Researcher: This site on chloramphenicol acetyltransferase mixes aromatic and aliphatic side chains with charged and polar ones. A binder has to cover the greasy surface without stranding polar groups away from water. How does a nanobody manage that?

The target sequence is: MKKIEFGSVHRKKHFDFFNGMNHPHFNITANIEITAFVKYVKASELPLTFSLVYLLSKTANDIPEFRWRIRNGSIIEHESVHPSFTVPTDEADVFSFCTVDHAEKASDFIKRAQKVKEDMKKNPSMEDEPGRDDFLFMSAIPWISFTGIQHAMSYHPHDSVPRISWGRFFGQSGATLMPLSVQAHHALVDGWHMGQFFQTFEEMAKNPSAYLQ

The starting nanobody is: QVQLVESGGGLVQAGGSLRLSCAASRYIGDMVVLAWFRRAPGKEREFVAAIMAASGYTYYADSVKGRFTISRDHAKNTVSLQMNSLRPEDTAVYYCAIMAGMFISPEERFYGYWGQGTRVTVSA

Co-folded model of the target and the binder:
Amino acid sequence: MKKIEFGSVHRKKHFDFFNGMNHPHFNITANIEITAFVKYVKASELPLTFSLVYLLSKTANDIPEFRWRIRNGSIIEHESVHPSFTVPTDEADVFSFCTVDHAEKASDFIKRAQKVKEDMKKNPSMEDEPGRDDFLFMSAIPWISFTGIQHAMSYHPHDSVPRISWGRFFGQSGATLMPLSVQAHHALVDGWHMGQFFQTFEEMAKNPSAYLQ
Amino acid sequence: QVQLVESGGGLVQAGGSLRLSCAASRYIGDMVVLAWFRRAPGKEREFVAAIMAASGYTYYADSVKGRFTISRDHAKNTVSLQMNSLRPEDTAVYYCAIMAGMFISPEERFYGYWGQGTRVTVSA
């Protein structure tokens, strides 16, 4: 990880303004067309949740500001950030959970995720430090096709880990849509980075064979 | 599968204190809610307290607010319930439970992982 130095007065002013707010987090929720994604995953016999989490993780990892975190009043940038996410079980109201390192290839990530789900070890590494923040927190909300959502996040001390959620898939005019929510700290992420996130993810979902190799 | 093991139950006089502990057999991370439930004899299991692992946010049933404190030790992969000013109506089997997700709920149907329970008896 590296400490970020501001390259402009404007960027520093933006950081200072939002970092001083009582409610510095913001959310964008939108429906994403995932018709091609769902068809490809089914035809390829890929796990739906792990494939979805991979594309969301890749989207965030490709945008530097989604790898930024606030530590001690400064911005640090992680080399990569890792999804910590919910996984459906046979019980409709009950989820399992996984934390899986991001990988360059979807196939490597999916293999890791399958192994982690089946073989969650209590103490695999001494590298789990208190205050670790190189995560992306992700969950499904399968009971509703939500139109808006807001996550609880701590304002003090700063909670700068992005929250990503998706709702129940639904059909509209022959397409399959997924509600997608992204919530982030506005001192780090602005509306343009959010636009990049949603547009990049939608592009990957429309071309799944190019990104799920 | 995550296995949860409670400890710290026992017999105590009213006004006394007990500290319950729950250890998880596997790493559970931050995408969970850790909770305590209890079942008094002849009654349904009821919510006591919860903590969101990612934020540290805590939530308590009205009947225990101000007397009980839930806390988490991430490094030891444990959750604890400090119970002060105990009353005879606190007599129950206490269960540790885990729900996956970013939302807190007092409804037991969302909790997929449960301990065997530890008995707490509060004498008058």

Modeller: The structures here are computed, so every effect on binding is a prediction, not a measurement. Residues are numbered sequentially along each chain, not by an antibody scheme.

Researcher: What does Ser55Arg do in the binder's CDR2?

Modeller: Predicted affinity is much lower. Ser55 only grazes target Ser154, and with arginine the model cannot place the nanobody reliably. A long, charged side chain may be hard to accommodate here. Serine stays.

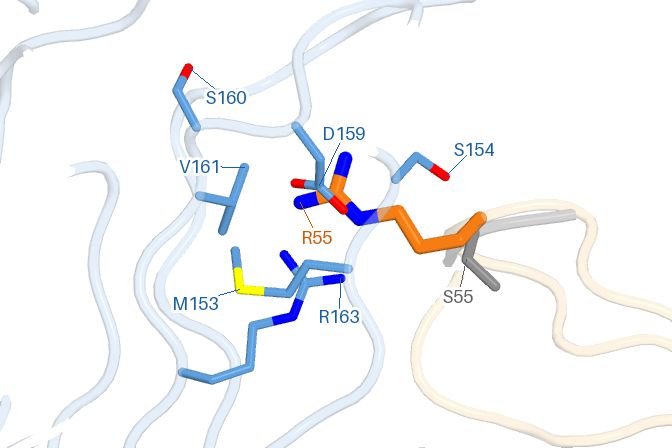
Ser55Arg overlaid on the earlier design's pose, with the old side chain gray, the new one orange and target residues, including Ser154, Asp159 and Arg163, blue. The close-ups each come from a single predicted structure, whose polar contacts are dashed; the text follows the consensus of the predictions, so the two can differ.

Researcher: And Arg109Ile, in CDR3?

Modeller: The calculation strongly disfavors it. Arg109 forms a salt bridge with target Asp93, which isoleucine cannot do. The variant has no dependable pose, so the lost charge pairing is only a likely cause. Arginine is retained.

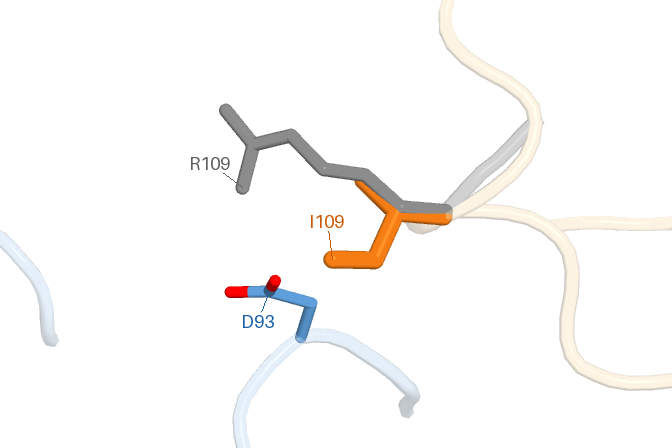
Arg109Ile overlaid on the earlier pose, with target Asp93.

Researcher: How about its neighbor, with Phe110Trp?

Modeller: That is predicted to impair binding severely and is dropped. Phe110 rests against target Asp93 and Trp143, while the variant's placement is uncertain. Both side chains are aromatic, so the larger double ring may simply be the wrong shape.

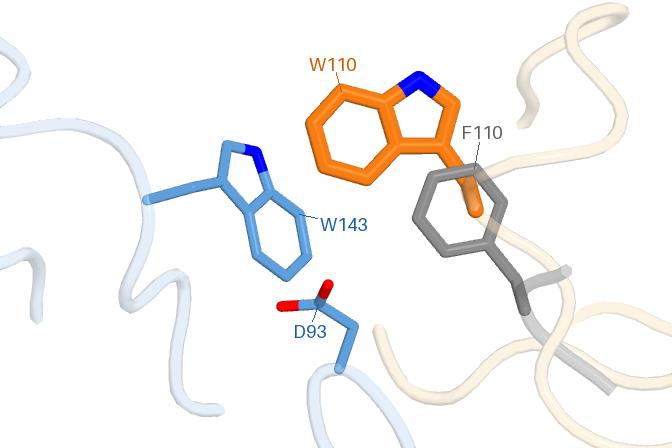
Phe110Trp with target Asp93 and Trp143.

Researcher: What happens with Arg26Tyr in CDR1?

Modeller: Predicted affinity is about the same. Arg26 lies against target Met120 and hydrogen-bonds to its backbone. Tyrosine loses that bond but touches target Met120, Pro124 and Ser125, while binder His74 gains contact with target Pro130. The added packing may offset the loss. The starting sequence remains the best design so far.

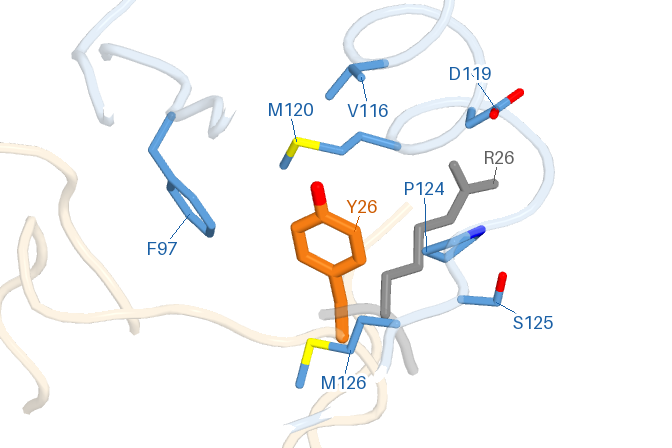
Arg26Tyr with target residues including Met120, Pro124 and Ser125.

Researcher: Back in CDR3, what about Met102Val?

Modeller: The variant is less likely to bind, by the model, so methionine stays. Met102 reaches target Ser139, His151 and Arg163. Short, branched valine probably cannot span that space, though there is no trustworthy pose to confirm it.

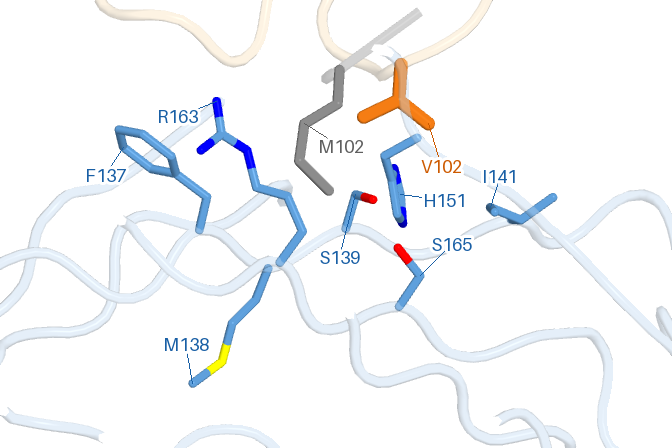
Met102Val with target residues including Ser139, His151 and Arg163.

Researcher: How does Phe103Arg fare, one position along?

Modeller: The predicted effect is strongly negative, and the edit is set aside. Phe103 sits against target Ile141, Ile149 and His151, whereas arginine yields no convincing complex. Burying a charge on this largely nonpolar patch would plausibly be costly.

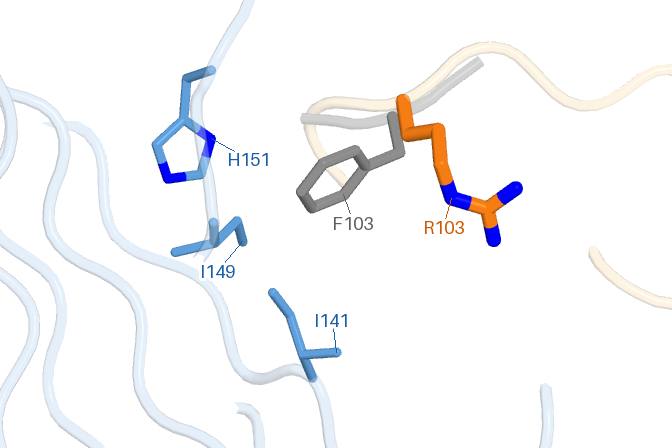
Phe103Arg overlaid on the earlier pose, with target Ile141, Ile149 and His151.

Researcher: And Met102Tyr in the same loop?

Modeller: Predicted affinity is far lower, so Met102 is kept. The model finds no reliable arrangement to replace methionine's contacts with target Ser139, His151 and Arg163. Taken with valine, this suggests a space that suits a slender, flexible chain over a branch or a rigid ring.

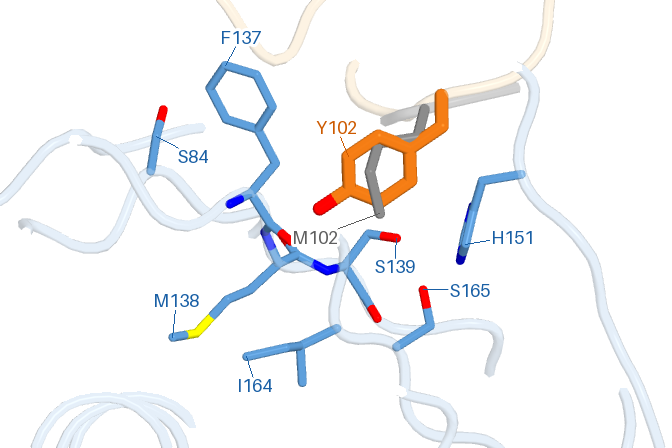
Met102Tyr overlaid on the earlier pose, with target residues including Phe137, Ser139 and His151.

Researcher: What comes of Gly112Phe, further along CDR3?

Modeller: It is heavily disfavored by the calculation. Gly112 just brushes target Val94, and the variant has no well-defined binding position. The ring may lack room, or the loop may need glycine's backbone freedom; the contacts don't settle it. Glycine remains.

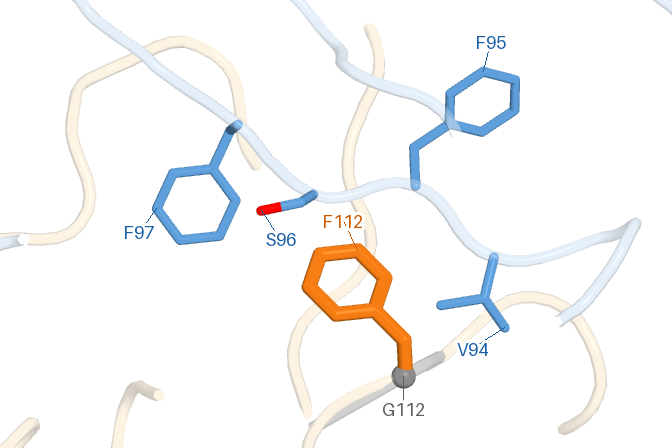
Gly112Phe overlaid on the earlier pose, with target Val94, Phe95, Ser96 and Phe97.

Researcher: What does Asp30Trp do in CDR1?

Modeller: It is predicted to improve binding. Asp30 lies against target Phe137, and tryptophan keeps that contact while adding target Phe135. A broad aromatic face probably suits these rings better than a carboxylate, which prefers water. Trp30 becomes part of the best design so far.

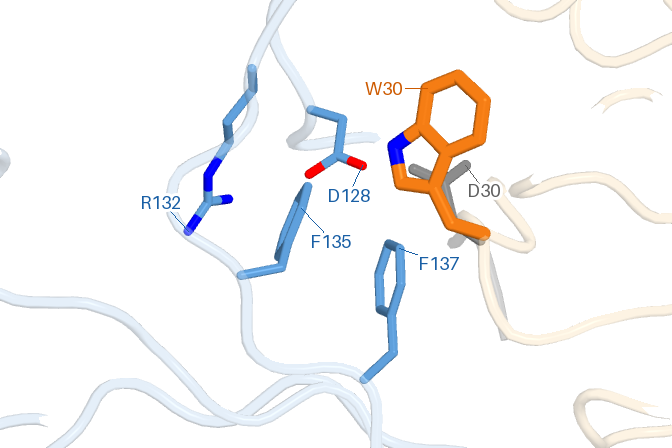
Asp30Trp with target Asp128, Arg132, Phe135 and Phe137.

Researcher: On that background, what about Phe103Met in CDR3?

Modeller: Predicted affinity is higher, and the edit is carried forward. Phenylalanine touches target Ile141, Ile149 and His151, while methionine keeps only Ile141, so the contacts don't explain the gain. Unlike arginine, methionine preserves the nonpolar character, and its flexibility might let the loop settle more easily.

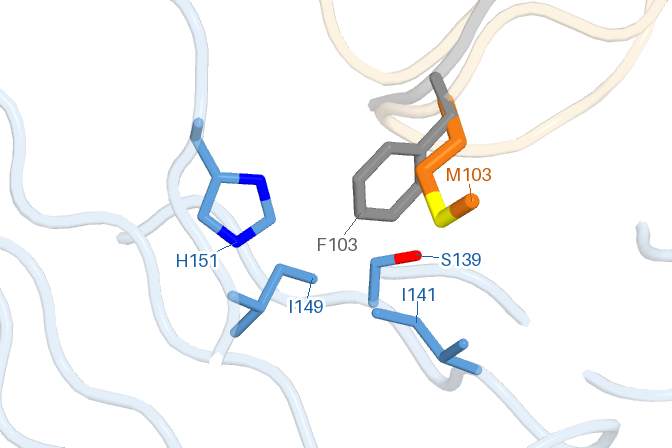
Phe103Met with target Ser139, Ile141, Ile149 and His151.

Researcher: How does the round with Ser55Leu in CDR2 go?

Modeller: By the model, that variant is much less likely to bind, so serine stays. In the best design so far, Ser55 nestles against target Ala152; with leucine, the pose is unresolved. Since charged arginine and nonpolar leucine both fare badly, size is a plausible shared problem.

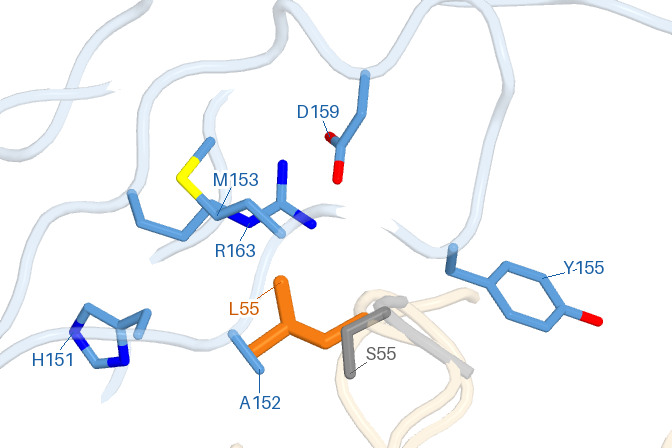
Ser55Leu overlaid on the earlier pose, with target residues including Ala152, Met153 and Arg163.

Researcher: And Met52Ile, also in CDR2?

Modeller: The predicted effect is positive. Met52 has no consistent contact with the target, and isoleucine only skims target Ala152. Elsewhere, binder Ala100 gains contact with target Thr86, so the benefit may be indirect, with the stiffer side chain helping to position the loops. Ile52 joins Trp30 and Met103 in the best design so far.

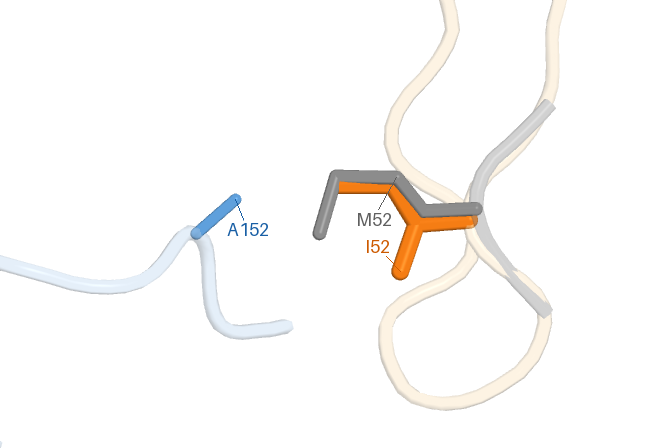
Met52Ile with target Ala152.

Researcher: What about Met31Asn in CDR1?

Modeller: It is predicted to impair binding greatly and is not kept. Met31 fits against target Ser84, Phe137, Met138 and Ser139. Asparagine hydrogen-bonds to the backbones of Ser84 and Met138 but retains packing only with Ser84. Although binder Met102 gains contact with target Met138, binder Arg26 loses its packing against target Met120, binder Ser55 leaves target Ala152, and binder Ala54 loses its backbone hydrogen bond to target Arg163. The new bonds apparently cannot repay the lost packing and wider disturbance.

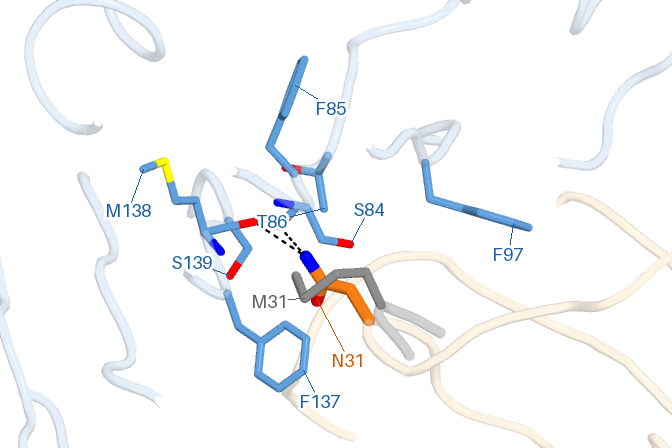
Met31Asn with target residues including Ser84, Phe137, Met138 and Ser139.

Researcher: How does Trp30Arg compare, next door?

Modeller: The calculation disfavors it, so tryptophan remains. Arginine still touches target Phe137 and adds a hydrogen bond to the backbone of target Arg132, but gives up target Phe135. Binder Met31 gains contact with target Phe85, while binder Ser55 loses target Ala152. As with aspartate, a charged side chain seems a poorer match for the phenylalanines than tryptophan is.

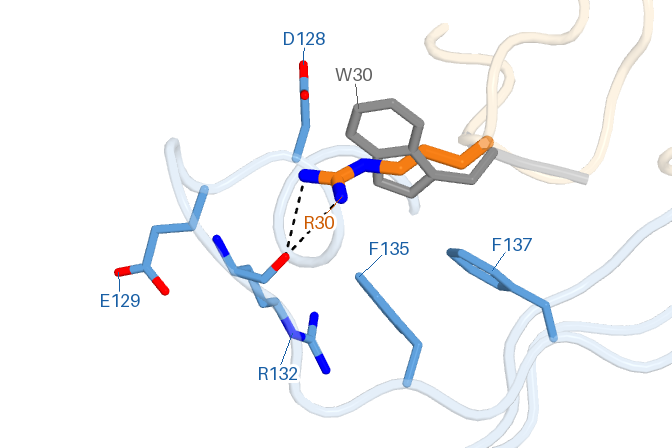
Trp30Arg with target residues including Arg132, Phe135 and Phe137.

Researcher: And Arg109Lys in CDR3?

Modeller: The predicted effect is roughly neutral, and arginine stays. Lysine, like arginine, lies against target Asp93 and forms a salt bridge with it. Set beside the isoleucine round, this suggests that the positive charge matters more than which group carries it.

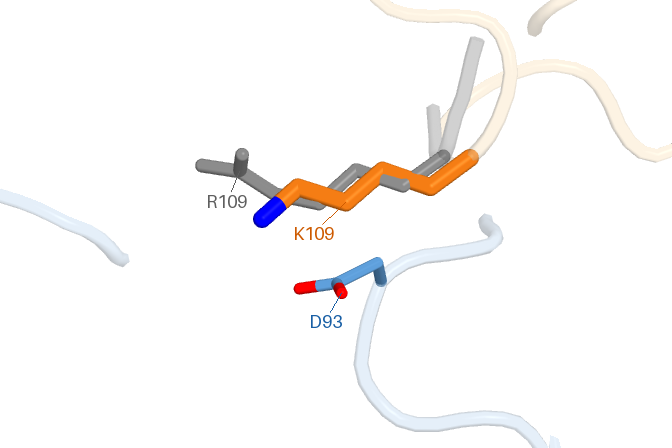
Arg109Lys with target Asp93.

Researcher: Which design ranks highest overall?

Modeller: The one carrying Asp30Trp/Met52Ile/Phe103Met. Its predicted affinity is much higher than the starting design's, and its interface is modelled with confidence.

Its sequence is: QVQLVESGGGLVQAGGSLRLSCAASRYIGWMVVLAWFRRAPGKEREFVAAIIAASGYTYYADSVKGRFTISRDHAKNTVSLQMNSLRPEDTAVYYCAIMAGMMISPEERFYGYWGQGTRVTVSA

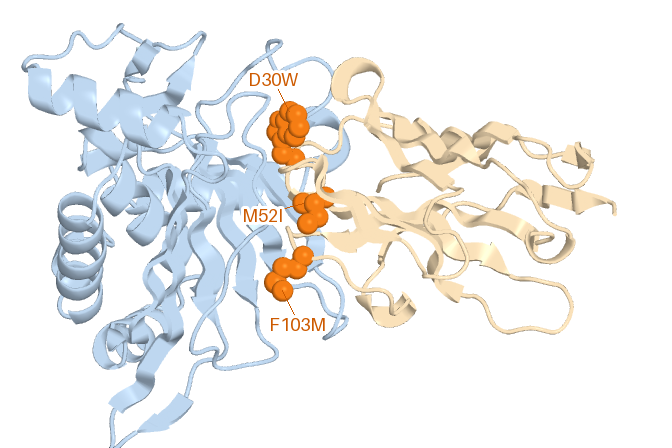
The whole final complex, with the target pale blue, the binder pale orange and the Asp30Trp/Met52Ile/Phe103Met side chains as orange spheres.

Researcher: So what does this target want from a binder?

Modeller: The predictions favor well-fitted nonpolar packing together with a salt bridge. In CDR1, that means tryptophan at 30 against target Phe135 and Phe137, with methionine at 31. In CDR3, they favor flexible methionines at 102 and 103, phenylalanine at 110 against target Trp143, and arginine or lysine at 109 for target Asp93. In CDR2, they prefer isoleucine at 52, although neither it nor Met103 is a prominent contact in the final complex. Binder Ile28, Val32, Ala100 and Tyr113 gather around target Phe97, but no edit tests them. Binder position 26 accepts arginine or tyrosine.

The predictions argue against bulk at binder positions 55 and 112, a larger ring at 110, valine or tyrosine at 102, and loss of the charge at 109. They also disfavor the charged or polar residues tried at 30, 31 and 103, even where those offer new hydrogen bonds.